# Editing a minibinder against integration host factor subunit beta

The target is the beta subunit of integration host factor, a DNA-bending bacterial protein, here from Spirochaetota. The site is mostly helical, with nonpolar side chains flanked by charged ones, and takes in parts of nearby strands and loops.

Target sequence: MTLNSLIDKIYQRLFERIKKHEIRWILNFVIEETRAALCAGEEVKLQNLGTFRLNYRKGKKVRHPATGKIHSPPPHHAVCFIPAGSLKKIVRNYKKI

Starting binder, 94 residues: MSEEDKEEEKRVVRLLKIAYNIVDEEEEILKELYKKSKSEIAKTLIKAALSAIKLIKYLAKNPDISNKEYRRNFAIAMAMLLILVVLVDELENQ

Here is the predicted structure of the unmutated complex.
Amino acid sequence: MTLNSLIDKIYQRLFERIKKHEIRWILNFVIEETRAALCAGEEVKLQNLGTFRLNYRKGKKVRHPATGKIHSPPPHHAVCFIPAGSLKKIVRNYKKI
Amino acid sequence: MSEEDKEEEKRVVRLLKIAYNIVDEEEEILKELYKKSKSEIAKTLIKAALSAIKLIKYLAKNPDISNKEYRRNFAIAMAMLLILVVLVDELENQ
């Protein structure tokens, strides 16, 4: 499912009462705010979906295959998503048909 | 006030007009779907959508459009409603 296909589904579900560019504003605003907050090191909690945040990672030590020397990648932040309890319930009860 | 803030305020004014036009109708649709649904997953999504409507109504009755946090909360609530009604429809039409 793409952003354009989601916009089309919303447009039809609301009986064309919201213009597609207005739906795009709403969705893009949430996307842009989420990106900006994460870049600032802030959490983003989206009720009933989950929380985006940064986790700090130290690289594991890795032996260089050619030289045998131990190397550790630079530490970095990774983006993490923590599902809401309501989403976990939905996913846990999923039955493939 | 920045140009970005002026544009965001215009968007929120438009979204308030949209909300006044749709939320009562969507609330009735969702309540009827809740009564008829036999899926606990669908009922959970419907409750979440109704909670988003409750928040949208509160924000519409208590506007603070020049406040960035108000605009953020309103846009998030609107986005959550729009996504949830699609998910409910997809689940109920399987």
């Amino acid at each position: 499912m793409t952003l354009n296909s989601l916009i089309d589904k919303i447009y039809q579900r609301l009986f064309e009462r919201i213009k597609k560019h207005e739906i795009r504003w709403i969705l893009n605003f949430v996307i842009e705010e989420t990106r900006a907050a994460l870049c600032a090191g802030e959490e983003v909690k989206l009720q009933n979906l989950g929380t985006f945040r940064l986790n700090y990672r130290k690289g594991k030590k890795v032996r260089h295959p050619a030289t045998g020397k131990i190397h550790s990648p630079p530490p970095h932040h990774a983006v993490c998503f923590i599902p809401a309890g309501s989403l976990k319930k939905i996913v846990r009860n999923y039955k493939k048909i | 006030m920045s140009e970005e803030d002026k544009e965001e305020e215009k968007r929120v004014v438009r979204l308030l007009k949209i909300a006044y036009n749709i939320v009562d109708e969507e609330e009735e649709i969702l309540k009827e779907l809740y009564k008829k649904s036999k899926s606990e997953i669908a009922k959970t999504l419907i409750k979440a959508a109704l909670s988003a409507i409750k928040l949208i109504k509160y924000l519409a009755k208590n506007p603070d459009i020049s406040n960035k946090e108000y605009r953020r909360n309103f846009a998030i609530a609107m986005a959550m409603l729009l996504i949830l009604v699609v998910l409910v429809d997809e689940l109920e039409n399987q």

The binder meets the site mainly through helices 1 and 3. Each round edits the template, meaning the best design so far, and is compared with it. All structures and effects on binding come from computation rather than experiment.

## Round 1: I18L/L45A

Would I18L/L45A make the binder better? Probably not; predicted binding looks about the same.

In helix 1, binder Ile18 rests against the target's own Ile18, while leucine only grazes that residue and Arg17. Position 45 in helix 2 has no lasting target contact as leucine or alanine. The template tolerates these small changes but is not replaced.

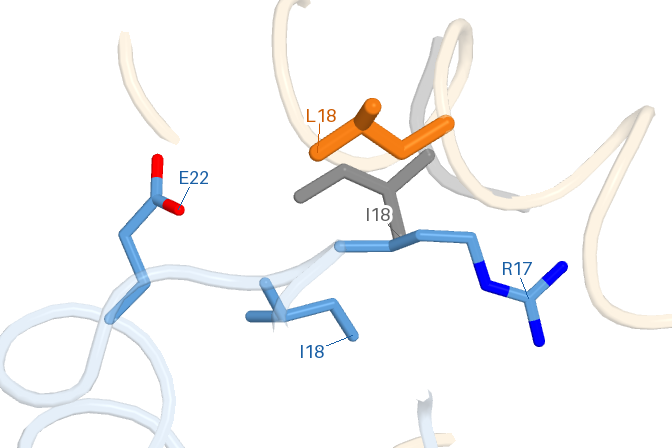
I18L near target Arg17, Ile18 and Glu22, with the old binder laid onto the new pose, the old side chain gray, the new one orange and target residues blue. Throughout, dashed lines are the polar contacts of just the one model drawn; a bond that most other predictions lack is treated as absent in the text.

## Round 2: I22W/V85D/V86I

Is I22W/V85D/V86I a good idea or a bad idea? A bad idea, by the prediction: binding drops.

In the template, Ile22 of helix 1 lies against target Arg17 and Ile18. In helix 3, Val85 meets target Arg13, and Val86 meets Lys9 and Ile10. The variant has no reliable pose. Added bulk or a charge in these packed positions could be responsible, but the edits cannot be separated, and none is kept.

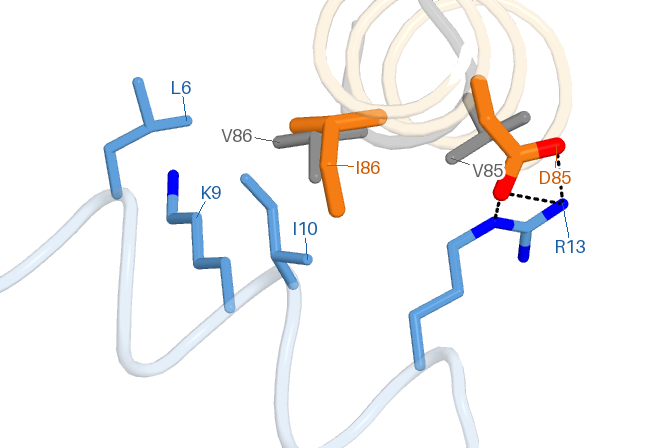
V86I and V85D with target Leu6, Lys9, Ile10 and Arg13.

## Round 3: I76T

Consider I76T. Does it raise, lower or preserve binding? It is predicted to preserve it.

Ile76 in helix 3 only brushes target Val30 and Leu46. The smaller, more polar threonine still brushes Val30, so there seems to be little packing to lose. The template stays.

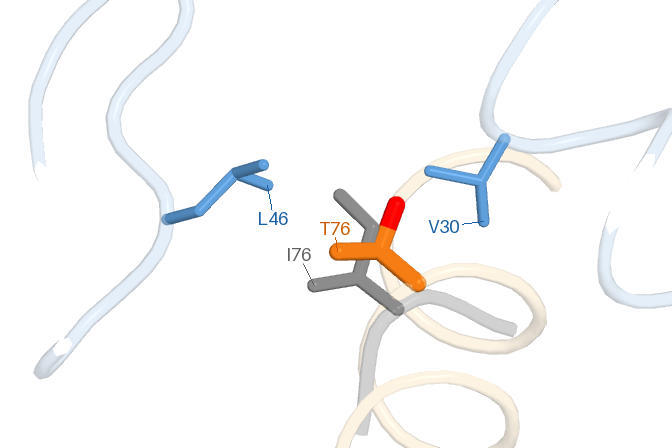
I76T with target Val30 and Leu46.

## Round 4: L81F

Is L81F worth making? Probably, yes. A gain in binding is predicted.

Leu81 in helix 3 has no steady hold on the target, whereas phenylalanine just reaches Leu14. Helix 1 gains contacts too: Val12 with target Trp25, Ile22 with Leu14, and a hydrogen bond from Arg14 to the backbone of Arg17. Binder Glu26 leaves Leu14. The ring's own contact is so light that it may help mainly by settling its neighbors. This becomes the template.

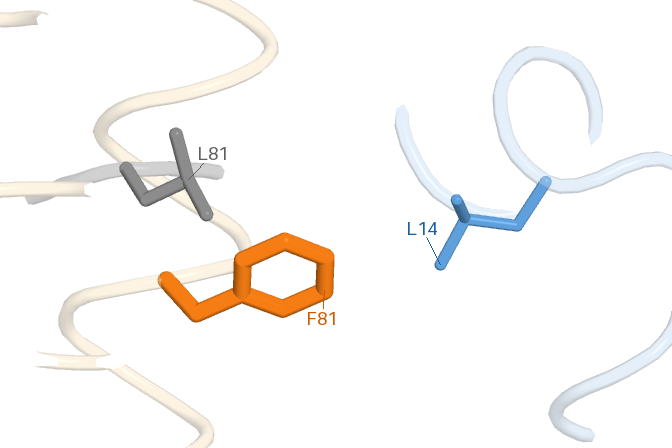
L81F with target Leu14.

## Round 5: I18F/I83L

Is I18F/I83L positive, negative or null for affinity? Negative, the prediction says.

In helix 3, leucine at 83 keeps isoleucine's contact with target Leu27 and adds Leu6. In helix 1, phenylalanine at 18 loses the light touch on target Arg17 and Ile18. Binder Arg14 also loses its backbone hydrogen bond, and Ile22 leaves target Leu14. The helix 1 losses may outweigh the new packing, though neither edit is isolated. Both are dropped.

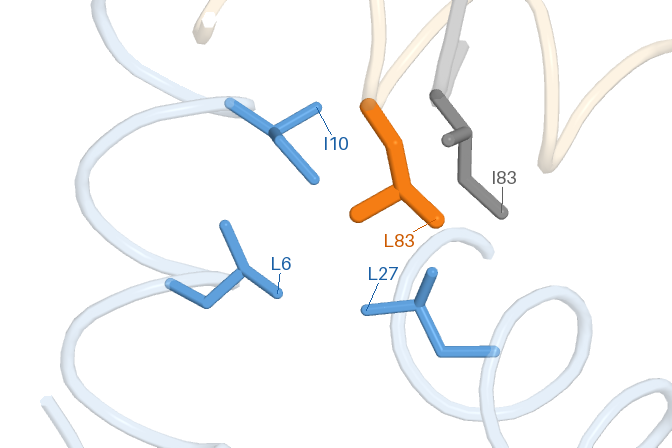
I83L with target Leu6, Ile10 and Leu27.

## Round 6: K68P

Would K68P improve the binder? Probably not; modelled binding is essentially unchanged.

Position 68 makes no lasting target contact as lysine or proline. Proline often disrupts helices, but this position near the start of helix 3 may accommodate it. The template keeps lysine.

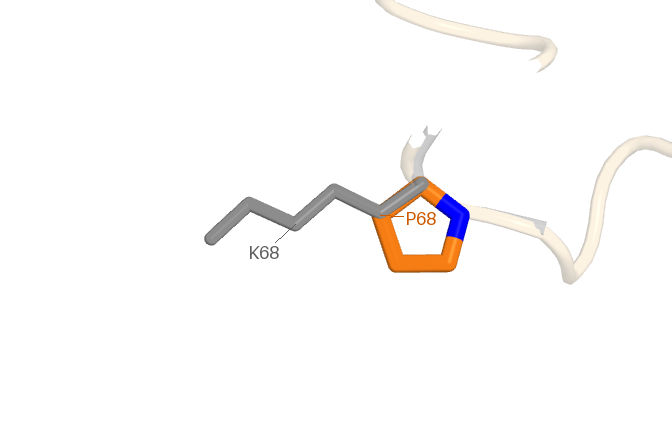
K68P, with the old binder laid onto the new pose and no target residue close enough to draw.

## Round 7: L82F

Is L82F good or bad for binding? Neither, really. Predicted binding holds steady.

Leu82 in helix 3 sits against target Ile10 and Ile26. Phenylalanine extends across this nonpolar patch to Leu14, Ile18 and Ile23. However, binder Ile22 leaves target Leu14 and Val85 leaves Arg13, which may offset the gain. Wider contact does not guarantee a better design, and the template stands.

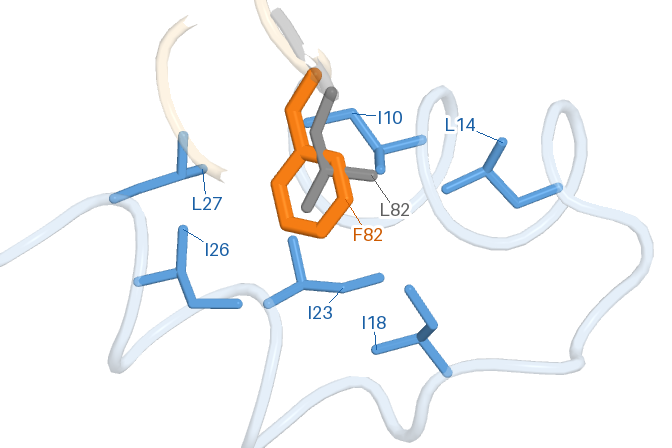
L82F among target Ile10, Leu14, Ile18, Ile23, Ile26 and Leu27.

## Round 8: I22S

Does I22S raise, lower or preserve binding? It lowers predicted binding.

Ile22 in helix 1 covers target Leu14, Arg17 and Ile18, while the small, polar serine only skims Arg17. Binder Ile18 moves into firmer contact and Glu26 forms a salt bridge with target Arg17, but these apparently cannot replace the lost nonpolar cover. Isoleucine stays.

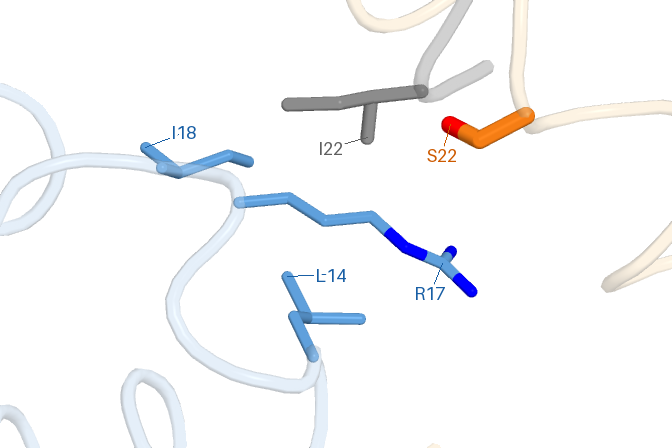
I22S with target Leu14, Arg17 and Ile18.

## Round 9: E25T/L82S

Would E25T/L82S be worthwhile? Probably not; binding is predicted to fall sharply.

Threonine removes the helix 1 charge that pairs with target Arg17. Serine removes the helix 3 leucine that lies on target Ile10 and Ile26. No dependable pose emerges, and either loss could contribute. The template is unchanged.

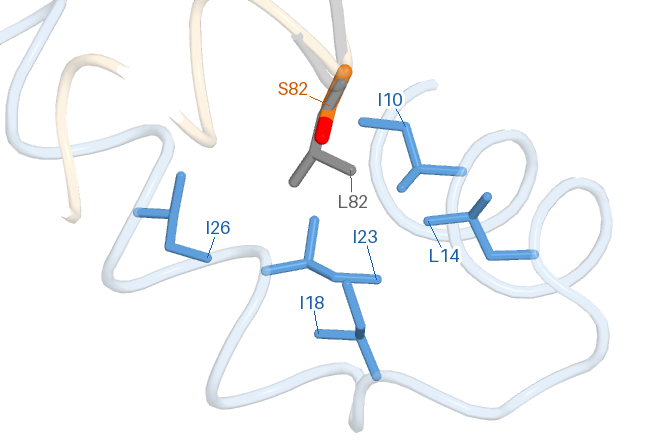
L82S near target Ile10, Leu14, Ile18, Ile23 and Ile26, with the variant laid onto the earlier design's pose.

## Round 10: R11M/L82Y

How does R11M/L82Y rate for affinity? Strongly positive, as computed.

In helix 1, methionine keeps arginine's packing on target Trp25 and adds Glu22. In helix 3, tyrosine spreads beyond leucine's Ile10 and Ile26 to target Leu14, Ile18 and Ile23. Binder Glu8 now meets target Phe29, and Arg14 hydrogen-bonds to His21 instead of the Arg17 backbone.

Phenylalanine reached the same patch without a gain, so coverage alone does not explain this. The tyrosine hydroxyl, the methionine or both may matter. The pair enters the template.

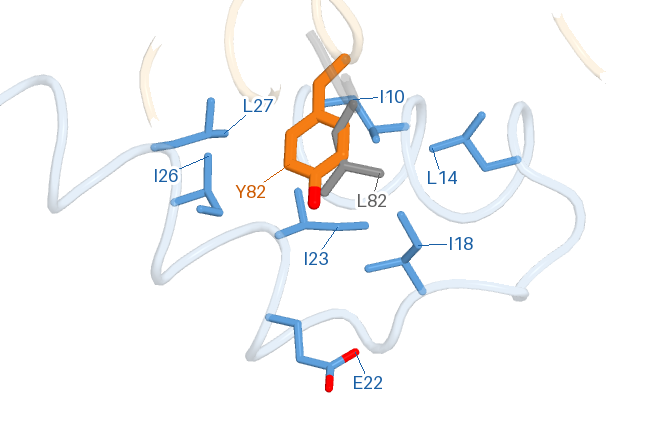
L82Y among target Ile10, Leu14, Ile18, Glu22, Ile23, Ile26 and Leu27.

## Round 11: V12I

Would V12I give a better binder? Probably not; it looks unchanged in predicted binding.

Val12 in helix 1 has no steady target contact in this template. Isoleucine's extra carbon just reaches target Trp25, apparently too lightly to matter. Valine stays.

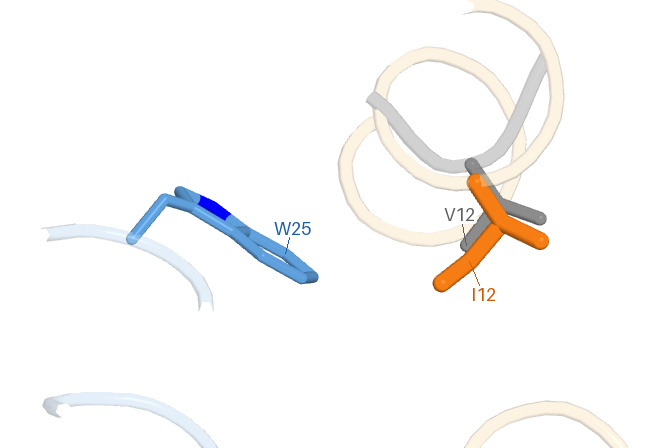
V12I with target Trp25.

## Round 12: I41V/A75L/M80D

Is I41V/A75L/M80D a good idea? No; modelled binding drops steeply.

Valine at 41 in helix 2 keeps isoleucine's contact with target Ile90. In helix 3, leucine at 75 adds target Trp25 and Ile26 to alanine's contact with Phe29. Aspartate at 80 grazes target Gln47 and Asn48, losing methionine's light touch on Leu46 and Leu49. Binder Lys68 also loses the salt bridge to target Glu33 that it has in this template.

Crowding at 75 or a charge beside nonpolar residues at 80 could explain the drop. None of the edits is carried forward.

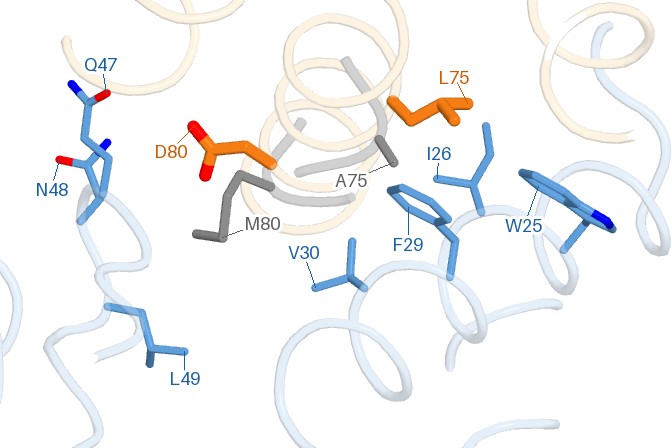
A75L and M80D with target Trp25, Ile26, Phe29, Val30, Gln47, Asn48 and Leu49.

## Round 13: S51N/K68P/Y82L

Consider S51N/K68P/Y82L. What happens to binding? It is predicted to weaken.

Asparagine at 51 in helix 2 loses serine's faint contact with target Gln47. In helix 3, proline removes the salt bridge to target Glu33, and leucine retreats to Ile10 and Ile26, giving up tyrosine's reach to Leu14, Ile18 and Ile23. Losing the ring is a plausible cause, though it is not isolated. The template holds.

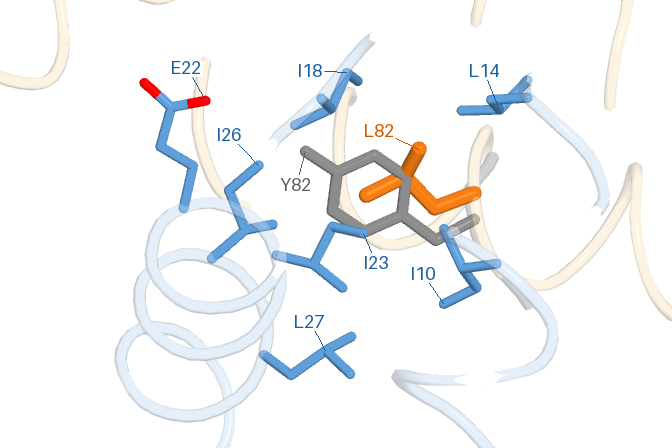
Y82L among target Ile10, Leu14, Ile18, Glu22, Ile23, Ile26 and Leu27.

## Round 14: M11K/I41E/F74A

Is M11K/I41E/F74A worth trying? Probably, yes. Stronger binding is expected.

Lysine at 11 in helix 1 keeps methionine's contact with target Trp25 but not Glu22. Glutamate at 41 in helix 2 lies against target Ile90, as isoleucine did; both new residues have carbon stretches that can pack despite their charged tips. Position 74 in helix 3 has no steady target contact either way.

Elsewhere, binder Val12 and Leu15 settle onto target Trp25, while Phe81 leaves Leu14. The contacts do not reveal which edit helps, and all three join the template.

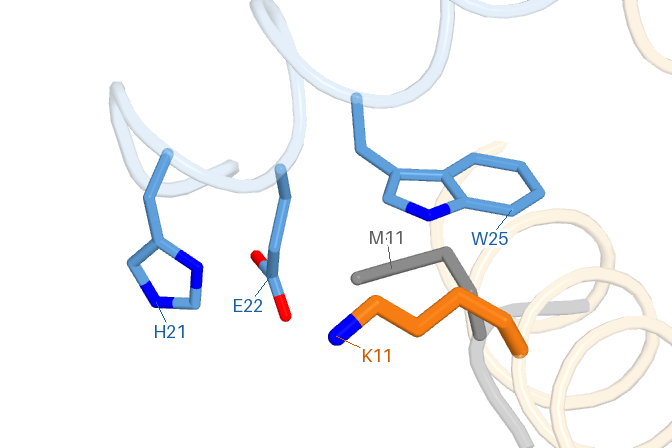
M11K with target His21, Glu22 and Trp25.

## Round 15: V12I/K68P

Is V12I/K68P positive, negative or null for predicted affinity? Null, most likely.

Isoleucine in helix 1 rests on target Trp25 just as valine now does. Proline in helix 3 gives up the salt bridge to target Glu33, which suggests that this bridge is dispensable. The template remains.

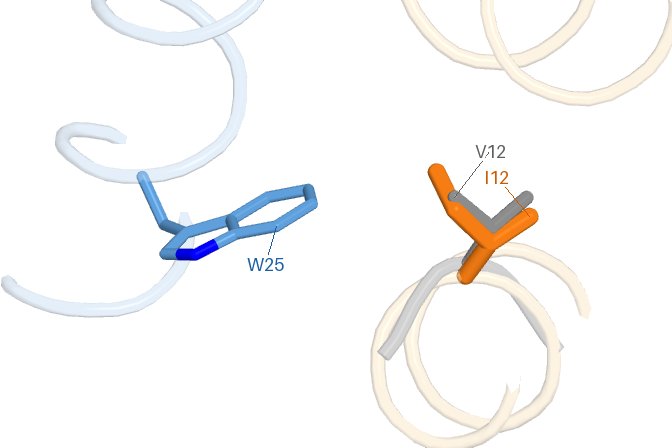
V12I with target Trp25.

## Round 16: I65V/Y82L

Would I65V/Y82L make the binder better? Probably not; predicted binding looks worse.

Position 65 lies in a loop and makes no steady target contact with either side chain. At 82 in helix 3, leucine keeps target Ile10 and picks up Ile26, but loses tyrosine's contacts with Leu14 and Ile18. Together with round 13, this points toward tyrosine mattering, although both reversions come with other edits. Neither edit is kept.

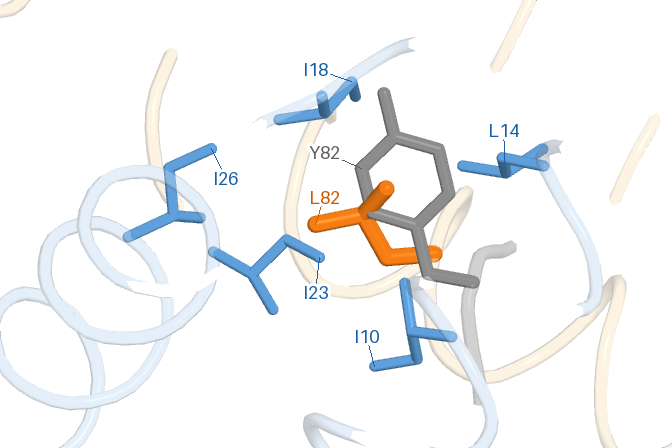
Y82L among target Ile10, Leu14, Ile18, Ile23 and Ile26.

## Round 17: K68R/D89E

Does K68R/D89E help or hurt? Neither, really. Computed binding stays about level.

Both edits preserve charge in helix 3. Arginine only grazes target Glu33, where lysine forms a salt bridge. The longer glutamate keeps aspartate's packing on target Arg13 and adds a salt bridge to it. The effects may cancel, or both may be small. The template is retained.

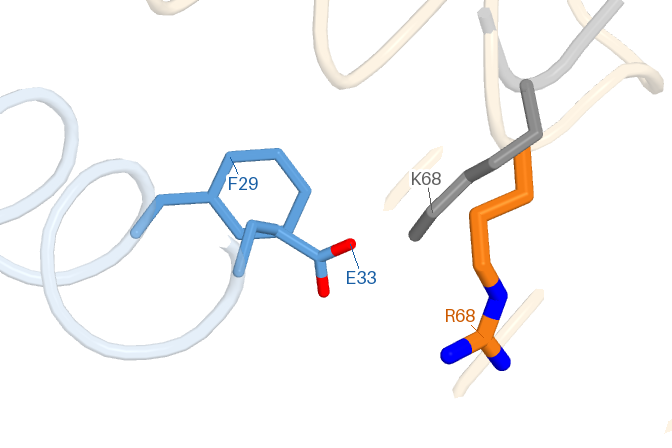
K68R with target Phe29 and Glu33.

## Round 18: E8V/L15Y/E26K

Does E8V/L15Y/E26K raise, lower or preserve binding? It lowers it greatly, according to the prediction.

All three edits are in helix 1. Valine at 8 barely reaches target Trp25 and Phe29, on which glutamate packs. Tyrosine at 15 meets target Glu22, Trp25 and Ile26, as leucine does, but with more bulk. Lysine at 26 reverses the charge and loses the salt bridge to target Arg13.

The pose shifts, and helix 2 contacts change as well. Crowding, repulsion and lost packing could each contribute. The edits are discarded.

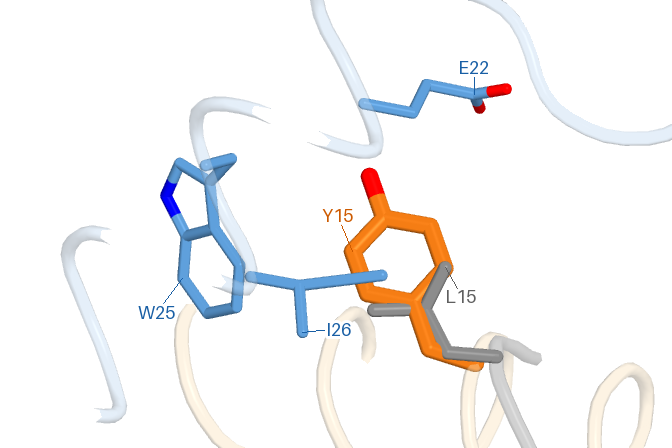
L15Y with target Glu22, Trp25 and Ile26.

## Round 19: E8K/E40D/A48V

Is E8K/E40D/A48V worth it? Probably not; binding is expected to fall.

Lysine at 8 in helix 1 keeps glutamate's contact with target Phe29 but loses Trp25. In helix 2, position 40 makes no steady target contact either way, and valine at 48 meets target Asn48 as alanine does. Binder Lys68 and Arg72 both lose their salt bridges to target Glu33, and Thr44 leaves Ser86. The new positive charge might disturb this edge, but no edit is isolated. The template stays.

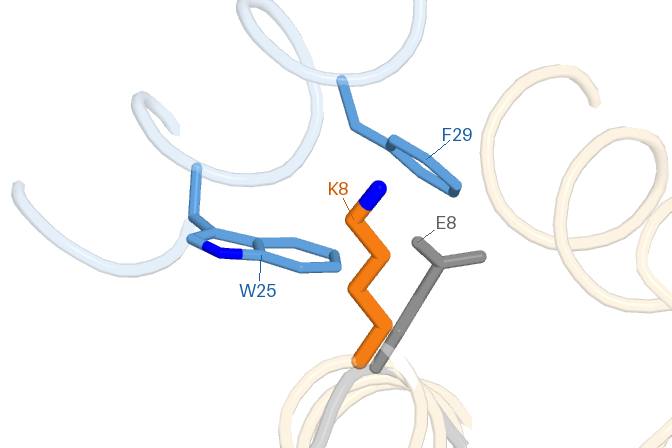
E8K with target Trp25 and Phe29.

## The best design

The round 14 template is the best overall and is predicted to bind far better than the start, with a confidently modelled interface. Relative to the start, it carries R11K/I41E/F74A/L81F/L82Y.

Final sequence: MSEEDKEEEKKVVRLLKIAYNIVDEEEEILKELYKKSKSEEAKTLIKAALSAIKLIKYLAKNPDISNKEYRRNAAIAMAMFYILVVLVDELENQ

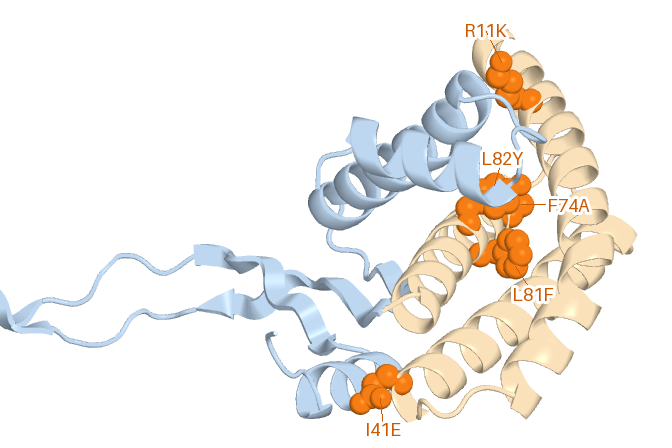
The whole final complex, with the target pale blue, the binder pale orange and side chains that differ from the start as orange spheres.

## What this target wants

The predictions favor good cover of the nonpolar patch around target Ile10, Leu14 and Ile18. Binder Tyr82 and Ile22 supply it, with Val86 alongside on Ile10. Phenylalanine at 81 helps, perhaps indirectly. Serine at 22 fares worse, as do variants that put serine at 82 or return tyrosine to leucine.

Around target Trp25, Ile26 and Phe29, the favored design uses the carbon stretches of Glu8 and Lys11, the nonpolar Val12, Leu15 and Met78, and a small Ala75. At the rim, binder Glu25, Glu26 and Glu90 pair with target Arg17, Arg13 and Lys9, respectively, and Arg14 pairs with Glu22. Binder positions 12, 68 and 76 tolerate the edits tried.

The predictions argue for caution with extra bulk at binder positions 15, 18, 22 and 75, aspartate at 80 or 85, and removal of the acids at 8, 25 and 26. These warnings are tentative, because each comes from combined edits.